# Mutating an antibody Fv against an alphaproteobacterial monooxygenase

A proline sat in the middle of the site on this target, a monooxygenase from Alphaproteobacteria, its ring exposed on a helix beside charged side chains. An adjoining loop and a second helix completed the surface.

Target: MGRVLAVVTYGLPEGTSREAAVQMFRDSIPRYMATEGLLRKNVLYREGLGGGAYLWESQEAAEAAYNPEWVAYMTEKYNQPPTVEFYEMPITMDREYDTVYDEGAVADAAE

Starting Fv: VH: QVQLQQSGPELVRPGVSVKISCKGSGYTSKYDSFHWVKQSHAESLEWIGVIFLREGYTNYNQKFKDKATMTVDISSSTAYLELARLTSEDSAIYYCARPLPNTLILAYWGQGTLVTVSS VL: DIVMTQTPKFLLVSAGDKVTITCKASQSIVFFLTWYQQKPGQSPKLLIYYADNRHTGVPDRFTGSGYGTDFTFTISTVQAEDLAVYFCQQDFDTPMTFGGGTKVEIK

In silico complex, binder last:
């Protein structure tokens, strides 16, 4: 099975400043850097909400990561259980690295 | 079998820098990381930080950010810890450790490197 | 930083005794708590992870329990080879922090 995006959202504790939220996100970096199968994480923030867009190499890797230990970690850190939605990622267009991933084709050298 | 082999003991004068090494073997993963831990005496363990082998990303305990520099050599699976401007308070055993996969649980420990700073 | 307060600091016991060591976190760490054994002249050895999971090869006499802030480590029937310093450690947040250690001696 191909790449999967997990979109995670959670509420932030009442009165949490942007600076405090970013520090909470920063303190978690080693945990996600140690996570196998996680290709990219974009941390998301807006007032009152935190989140992440997690690019996984496979559905199996994504499902293994959103286990009870992770849910307990997130719930304690942010005071409510995270909401997780999974999406298949059949095509990725990456202009930063000038690549195109297409699950149905071999990427052309000109891409 | 995961194994961590550290460099030998160091006896140095105050004000010098020292660089110790930790060579890993037994498995290779793009998610490999090395942790460093200081033991000042039998009842004092302090986490210095972590360095990820492939990315070179580091996270330091704030207490050590101006004292310690962690680096890696990917080709040899070797982590390094450099300690700057040594004082007697830096005399300790320094351990490298590696976690269980997908965790921060330090399961594999090197034998330790004794650093002695004499006046 | 999350402070790990470990008690007692020292135990002198007889072979066959039950040893109980406690570790209290300054804030909830859920179950992200590890117990280590360090015998004289040796590196720390992983015994228990995630509060109550024995690492492979660890004898059944070593157990852990706890959740949140209060954690307990037990040696049900202590043996002569259990002479060591025992440490708790949290990995909930960085910096990862250790308890002050408990020295167990066998008389």
């Amino acid at each position: 099975m191909g790449r999967v995006l997990a979109v995670v959202t959670y509420g932030l504790p009442e009165g949490t400043s942007r600076e405090a939220a970013v520090q909470m996100f920063r303190d978690s970096i080693p945990r996600y850097m140690a996570t196998e199968g996680l290709l990219r994480k974009n941390v998301l923030y807006r007032e009152g909400l935190g989140g992440g867009a997690y690019l996984w190499e496979s559905q199996e890797a994504a499902e293994a990561a959103y286990n009870p230990e992770w849910v307990a970690y997130m719930t304690e850190k942010y005071n409510q259980p995270p909401t997780v939605e999974f999406y298949e990622m059949p095509i990725t267009m990456d202009r930063e690295y000038d690549t195109v991933y297409d699950e149905g084709a071999v990427a052309d050298a000109a891409e | 079998q995961v194994q961590l082999q550290q460099s030998g003991p160091e006896l140095v004068r105050p004000g010098v820098s020292v660089k110790i090494s930790c060579k890993g073997s037994g498995y290779t993963s793009k998610y490999d990381s090395f942790h460093w831990v200081k033991q000042s005496h039998a009842e004092s363990l302090e986490w210095i930080g972590v360095i990820f082998l492939r990315e070179g990303y580091t996270n330091y305990n704030q207490k050590f950010k101006d004292k310690a520099t962690m680096t890696v050599d990917i080709s040899s699976s070797t982590a390094y810890l450099e300690l700057a401007r040594l004082t007697s308070e830096d005399s300790a055993i320094y351990y490298c450790a590696r976690p269980l996969p997908n965790t921060l649980i330090l399961a594999y420990w090197g034998q330790g490197t004794l650093v002695t700073v004499s006046s | 930083d999350i402070v790990m307060t470990q008690t007692p600091k020292f135990l002198l016991v007889s072979a066959g005794d039950k040893v109980t060591i406690t570790c209290k976190a300054s804030q909830s760490i859920v179950f992200f708590l590890t117990w280590y054994q360090q015998k004289p002249g040796q590196s720390p050895k992983l015994l228990i992870y995630y509060a109550d999971n024995r690492h492979t090869g660890v004898p059944d006499r070593f157990t852990g329990s706890g959740y949140g802030t209060d954690f307990t480590f037990t040696i049900s029937t202590v043996q002569a080879e259990d002479l060591a310093v025992y440490f708790c450690q949290q990995d909930f947040d960085t910096p990862m922090t250790f308890g002050g250690g408990t020295k167990v001696e066998i008389k």

All structures and binding effects here were computed and would need experimental confirmation. Binder residues carry HC (heavy chain) or LC (light chain), numbered sequentially along each chain, and unprefixed residues are the target's. Each variant was built on the incumbent, the best design at that point.

## HC Asn59Tyr, LC Ser28Lys and LC Tyr50Asp

HC Asn59, in CDR-H2, rested on Pro30. LC Ser28 hydrogen-bonded to Glu76, and LC Tyr50 grazed Glu69. Together the mutations were predicted to improve binding, and the variant became the incumbent.

HC Tyr59 stretched across Arg26, Ile29 and Pro30 and hydrogen-bonded to Asp27. LC Lys28 lay against Glu76, while LC Asp50 had no steady partner. The tyrosine's broader coverage plausibly helped, outweighing a lost salt bridge between LC Asp91 and Arg31.

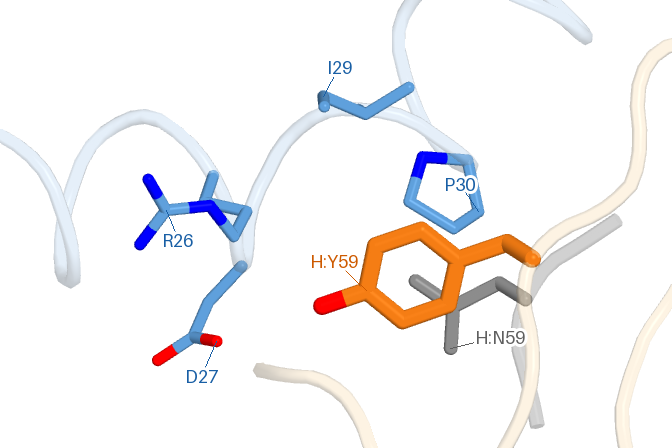
HC Asn59Tyr beside Arg26, Asp27, Ile29 and Pro30, with the old side chain gray, the new one orange and target residues blue. Here and below, any dashes link polar atoms that lie close in one sampled model; the text follows the consensus of the predictions, so the two can differ.

## HC Tyr31Phe and LC Thr94Glu

HC Tyr31 leaned on Glu36 and hydrogen-bonded to the Gly37 backbone. LC Thr94, in CDR-L3, touched Pro30 and bonded to the Asp27 backbone. Compared with the incumbent, this variant lost predicted affinity.

Both replacements kept the packing but dropped the hydrogen bond, suggesting that one or both hydroxyls mattered.

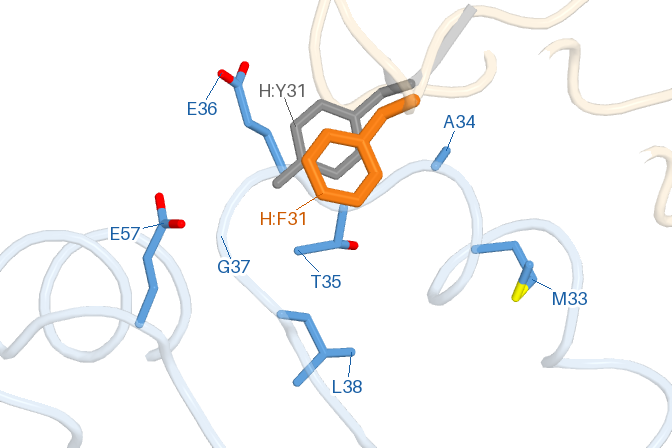
HC Tyr31Phe with the target stretch from Met33 to Leu38, and Glu57.

## HC Leu104Phe and LC Asp93Asn

HC Leu104, in CDR-H3, covered Pro30 and Arg31. LC Asp93 formed a salt bridge with Lys77, despite sitting near the like-charged Asp27. The variant performed worse than the incumbent in the predictions.

LC Asn93 offered Lys77 only a neutral hydrogen bond. HC Phe104 kept the leucine's partners, but HC Val50 lost Pro30, and HC Tyr59 lost Arg26 and Ile29. The missing charge or the bulkier ring could have been responsible.

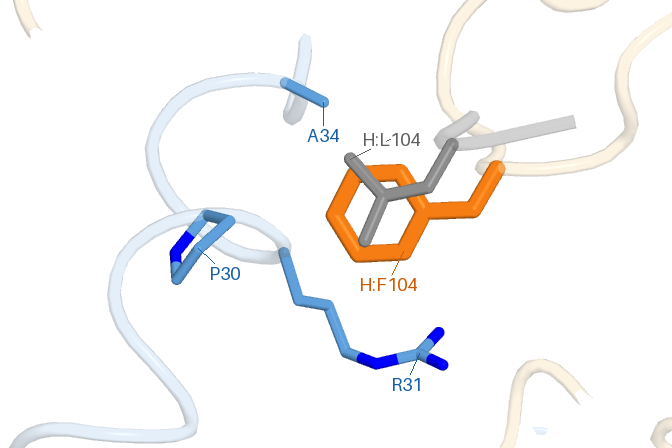
HC Leu104Phe near Pro30, Arg31 and Ala34.

## LC Phe31Gly and LC Thr94Ser

LC Phe31, in CDR-L1, lay against Glu69, and LC Thr94 still held Asp27 and Pro30. Engineered into the incumbent, these mutations tightened modelled binding and were kept.

LC Ser94 preserved the backbone hydrogen bond and also packed against Asp27, perhaps fitting more closely without the methyl group. LC Gly31 made no steady contact, but LC Phe32 picked up Glu69. HC Tyr59 lost its bond to Asp27.

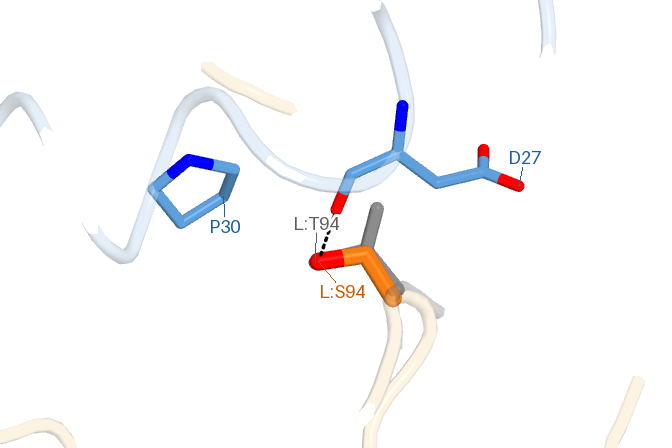
LC Thr94Ser next to Asp27 and Pro30.

## HC Pro99Ala and LC Phe32Leu

HC Pro99 had no steady target contact, whereas LC Phe32 touched Arg31, Glu69 and Tyr73. The pair was predicted to improve binding and was carried forward.

HC Ala99 also stayed clear, and LC Leu32 only brushed Arg31 and Tyr73. LC Val30 reached Tyr73, and LC Asp50 no longer sat near Glu69. Relief of that repulsion may have helped, though the contacts gave no clear explanation.

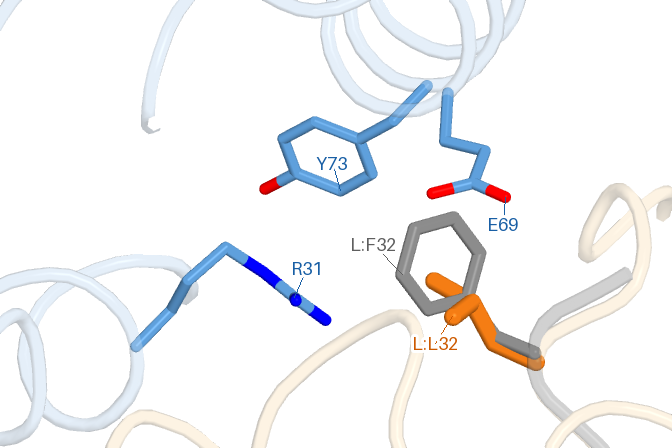
LC Phe32Leu among Arg31, Glu69 and Tyr73.

## HC Asp32Ala and LC Asp52Ser

Neither aspartate touched the target consistently. Relative to the incumbent, the variant showed about the same computed affinity and was not adopted.

The replacements found no partners either, consistent with both positions lying outside the interface.

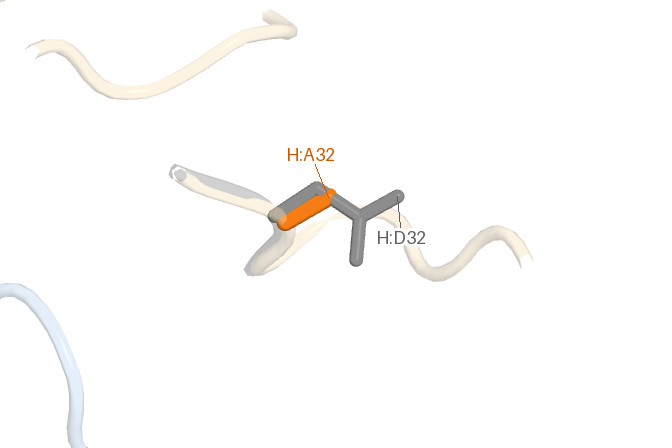
HC Asp32Ala, with no target residue close enough to draw.

## HC Tyr59Asn, HC Ala99Pro and LC Ser94Glu

HC Tyr59 by now bonded to the Arg26 backbone while covering Ile29 and Pro30. HC Ala99 had no steady partner, and LC Ser94 bonded to Asp27 through both side chain and backbone. This variant was predicted to perform far worse than the incumbent.

HC Asn59 retained only Pro30, and HC Pro99 stayed out of contact. LC Glu94 lost the hydrogen bonds and put a negative charge beside Asp27, a likely penalty. HC Tyr31 also let go of Gly37.

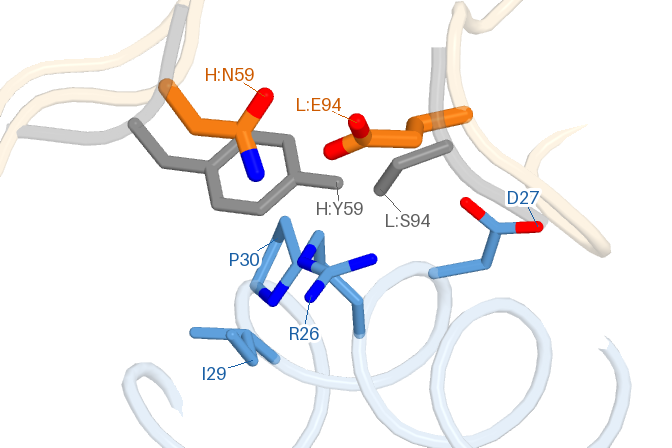
HC Tyr59Asn and LC Ser94Glu around Arg26, Asp27, Ile29 and Pro30.

## LC Asp52Ser and LC Asp91Leu

LC Asp52 was away from the target, while LC Asp91 held Arg31 through a backbone hydrogen bond and a restored salt bridge. The mutations loosened predicted binding sharply.

LC Leu91 only skimmed Arg31, and LC Ser52 remained out of contact. Elsewhere, HC Tyr31 lost Glu36 and Gly37, and HC Tyr57 lost Ile29. That wider disturbance may have mattered more than the salt bridge itself.

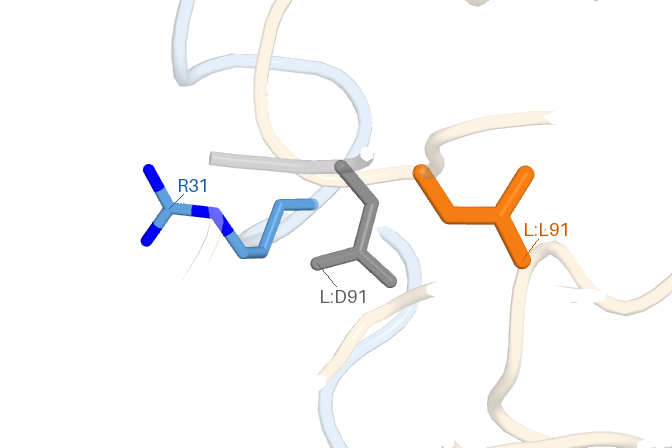
LC Asp91Leu beside Arg31.

## HC Tyr31Ile, HC Tyr59Ser and LC Phe92Ile

HC Tyr31 held the loop from Thr35 to Gly37, HC Tyr59 spanned Arg26, Ile29 and Pro30, and LC Phe92 lay across Tyr73, Glu76 and Lys77. Replacing these rings was predicted to worsen binding.

HC Ile31 packed along Ala34 to Glu36 but could not bond to Gly37. HC Ser59 scarcely reached Pro30, and LC Ile92 kept only Tyr73. Lost reach and hydrogen bonds probably shared the blame.

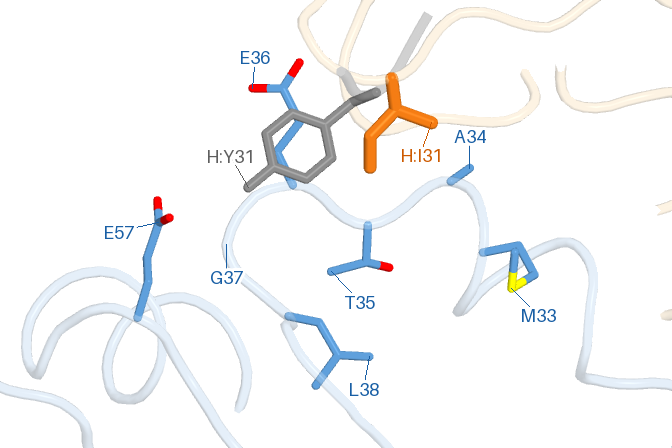
HC Tyr31Ile with Met33 through Leu38, and Glu57.

## LC Val30Met, LC Phe92Val and LC Asp93Lys

LC Val30 touched Tyr73 and Glu76, beside LC Phe92 on the same helix, and LC Asp93 paired with Lys77. Compared with the incumbent, the variant showed a large loss of computed affinity.

LC Met30 kept only Tyr73, LC Val92 grazed Arg31 and Tyr73, and LC Lys93 touched Asp27 without forming a salt bridge. The grip on the second helix apparently weakened, despite a new bridge from LC Lys28 to Glu76.

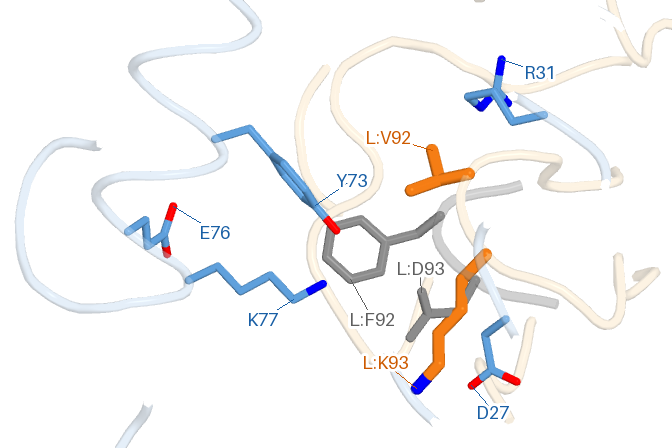
LC Phe92Val and LC Asp93Lys with Asp27, Arg31, Tyr73, Glu76 and Lys77.

## HC Asp32Ala, HC Glu55Arg and LC Asp91Leu

HC Asp32 and HC Glu55 had no steady partners, and LC Asp91 was bridged to Arg31. The variant outperformed the incumbent in the predictions and replaced it.

None of the new side chains made a steady contact, though LC Met96 gained Pro30. Unlike in the earlier LC Asp91Leu variant, HC Tyr31 kept its hold, so the Arg31 bridge seemed dispensable in this setting. Shedding negative charge might have suited a site rich in acidic residues, but the contacts did not explain the gain.

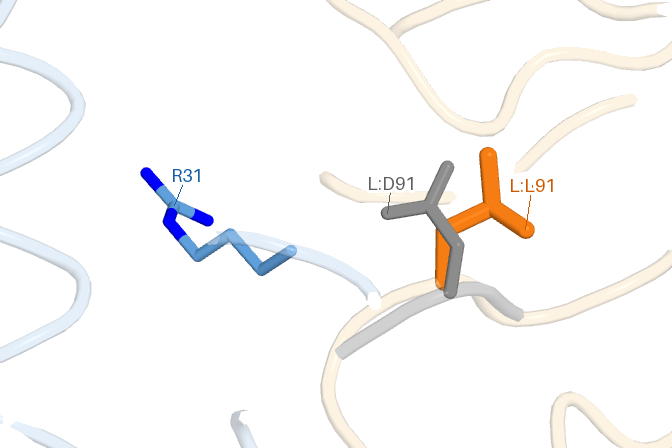
LC Asp91Leu shown with Arg31.

## HC Tyr59Met, HC Asn102Phe and LC Asp93Asn

HC Tyr59 and HC Asn102 bonded to the backbones of Arg26 and Glu36 respectively, and LC Asp93 bridged to Lys77. Introduced into the incumbent, the mutations greatly loosened modelled binding.

HC Met59 and HC Phe102 kept the packing without the hydrogen bonds, and LC Asn93 again made a neutral bond to Lys77. HC Tyr31 also lost the loop. Nonpolar contact seemed a poor substitute for these polar anchors.

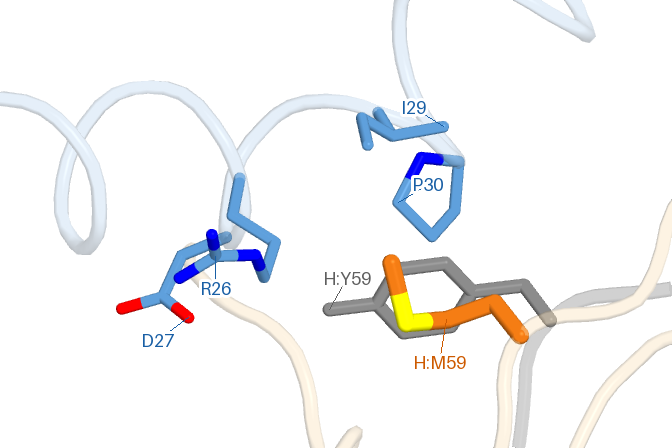
HC Tyr59Met near Arg26, Asp27, Ile29 and Pro30.

## HC Tyr59Gly and LC Leu32Lys

HC Tyr59 sat over Arg26, Ile29 and Pro30, and LC Leu32 now rested on Glu69. This combination was expected to worsen binding.

HC Gly59 lost all steady contact. LC Lys32 formed a salt bridge with Glu69 but came close to the positive Arg31, so its benefit may have been too small to repay the missing ring.

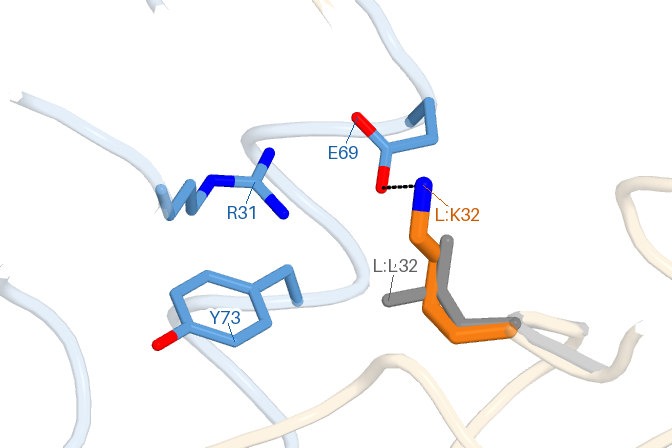
LC Leu32Lys with Arg31, Glu69 and Tyr73.

## HC Tyr59Asn, LC Leu32Phe and LC Ser94Asn

HC Tyr59 and LC Ser94 bonded to the backbones of Arg26 and Asp27 respectively, while LC Leu32 touched Glu69. The variant's predicted affinity fell below the incumbent's.

HC Asn59 reached only Pro30, and LC Asn94 kept just the backbone-to-backbone bond with Asp27. LC Phe32 regained Arg31 and Tyr73, but LC Asp50 again neared Glu69. The lost side-chain hydrogen bonds were a plausible cause.

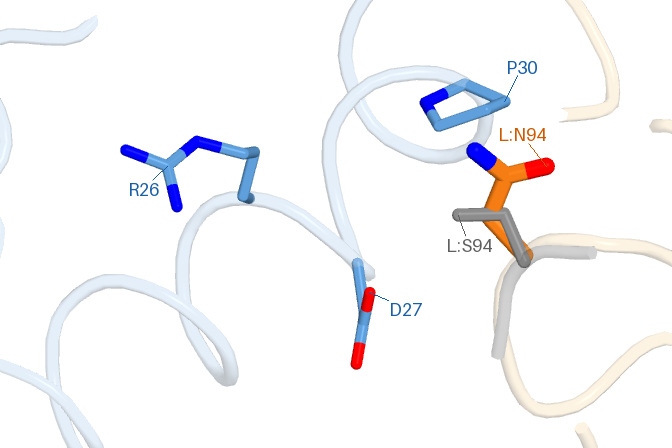
LC Ser94Asn beside Arg26, Asp27 and Pro30.

## HC Leu104Ile and LC Phe92Val

HC Leu104 covered Pro30 and Arg31, and LC Phe92 spanned Tyr73, Glu76 and Lys77. The variant was computed to perform far worse than the incumbent.

HC Ile104 lost Pro30, and LC Val92 made only a backbone bond to Arg31. LC Asp93 switched from Lys77 to Arg31, and LC Val30 lost Ala72 and Glu76. Both beta-branched replacements probably lacked the reach of the originals.

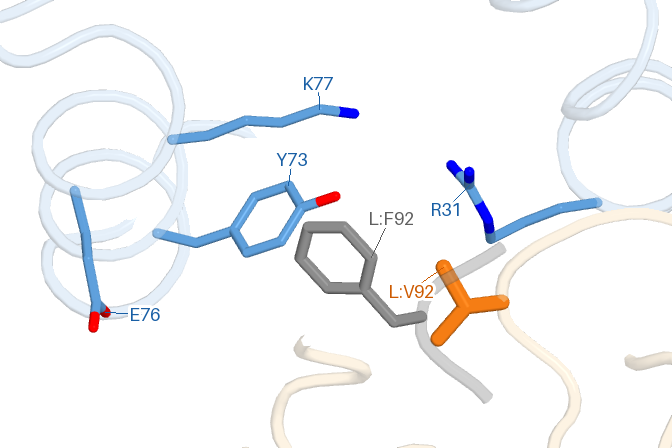
HC-partnered LC Phe92Val near Arg31, Tyr73, Glu76 and Lys77.

## The final design and what the target wanted

The best design came from the HC Asp32Ala, HC Glu55Arg and LC Asp91Leu variant. It also carried HC Asn59Tyr, HC Pro99Ala, LC Ser28Lys, LC Phe31Gly, LC Phe32Leu, LC Tyr50Asp and LC Thr94Ser. It was predicted to bind far better than the start, with a confidently modelled interface.

Final Fv: VH: QVQLQQSGPELVRPGVSVKISCKGSGYTSKYASFHWVKQSHAESLEWIGVIFLRRGYTYYNQKFKDKATMTVDISSSTAYLELARLTSEDSAIYYCARALPNTLILAYWGQGTLVTVSS VL: DIVMTQTPKFLLVSAGDKVTITCKASQKIVGLLTWYQQKPGQSPKLLIYDADNRHTGVPDRFTGSGYGTDFTFTISTVQAEDLAVYFCQQLFDSPMTFGGGTKVEIK

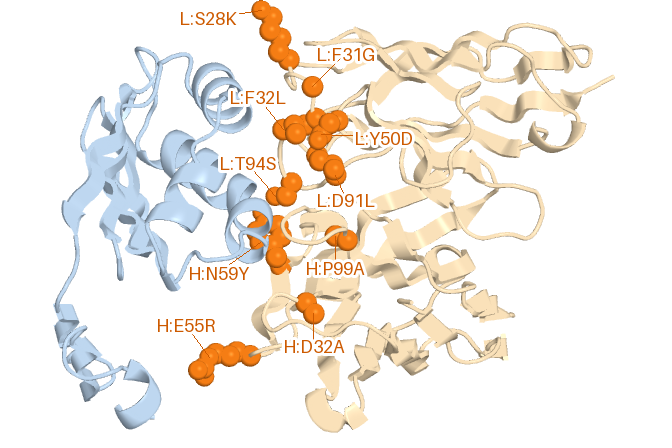
The final complex, with the target pale blue, the binder pale orange and side chains that differ from the start as orange spheres.

No mutation was tested alone, so these preferences were inferred from combinations. The predictions favored nonpolar cover over Pro30 and its neighbors from HC Tyr59 and HC Leu104, alongside the untested HC Phe52 and HC Tyr57. They also favored side chains able to hydrogen-bond to the target backbone: HC Tyr59 to Arg26, HC Tyr31 to Gly37, HC Asn102 to Glu36 and the small LC Ser94 to Asp27. On the second helix, they preferred the ring of LC Phe92 across Tyr73, Glu76 and Lys77, with the acidic LC Asp93 facing Lys77.

Aromatic rings at LC 31 and LC 32 appeared unnecessary. The predictions argued against replacing either anchoring tyrosine, shrinking LC Phe92, neutralizing or reversing LC Asp93, and placing glutamate at LC 94 beside Asp27.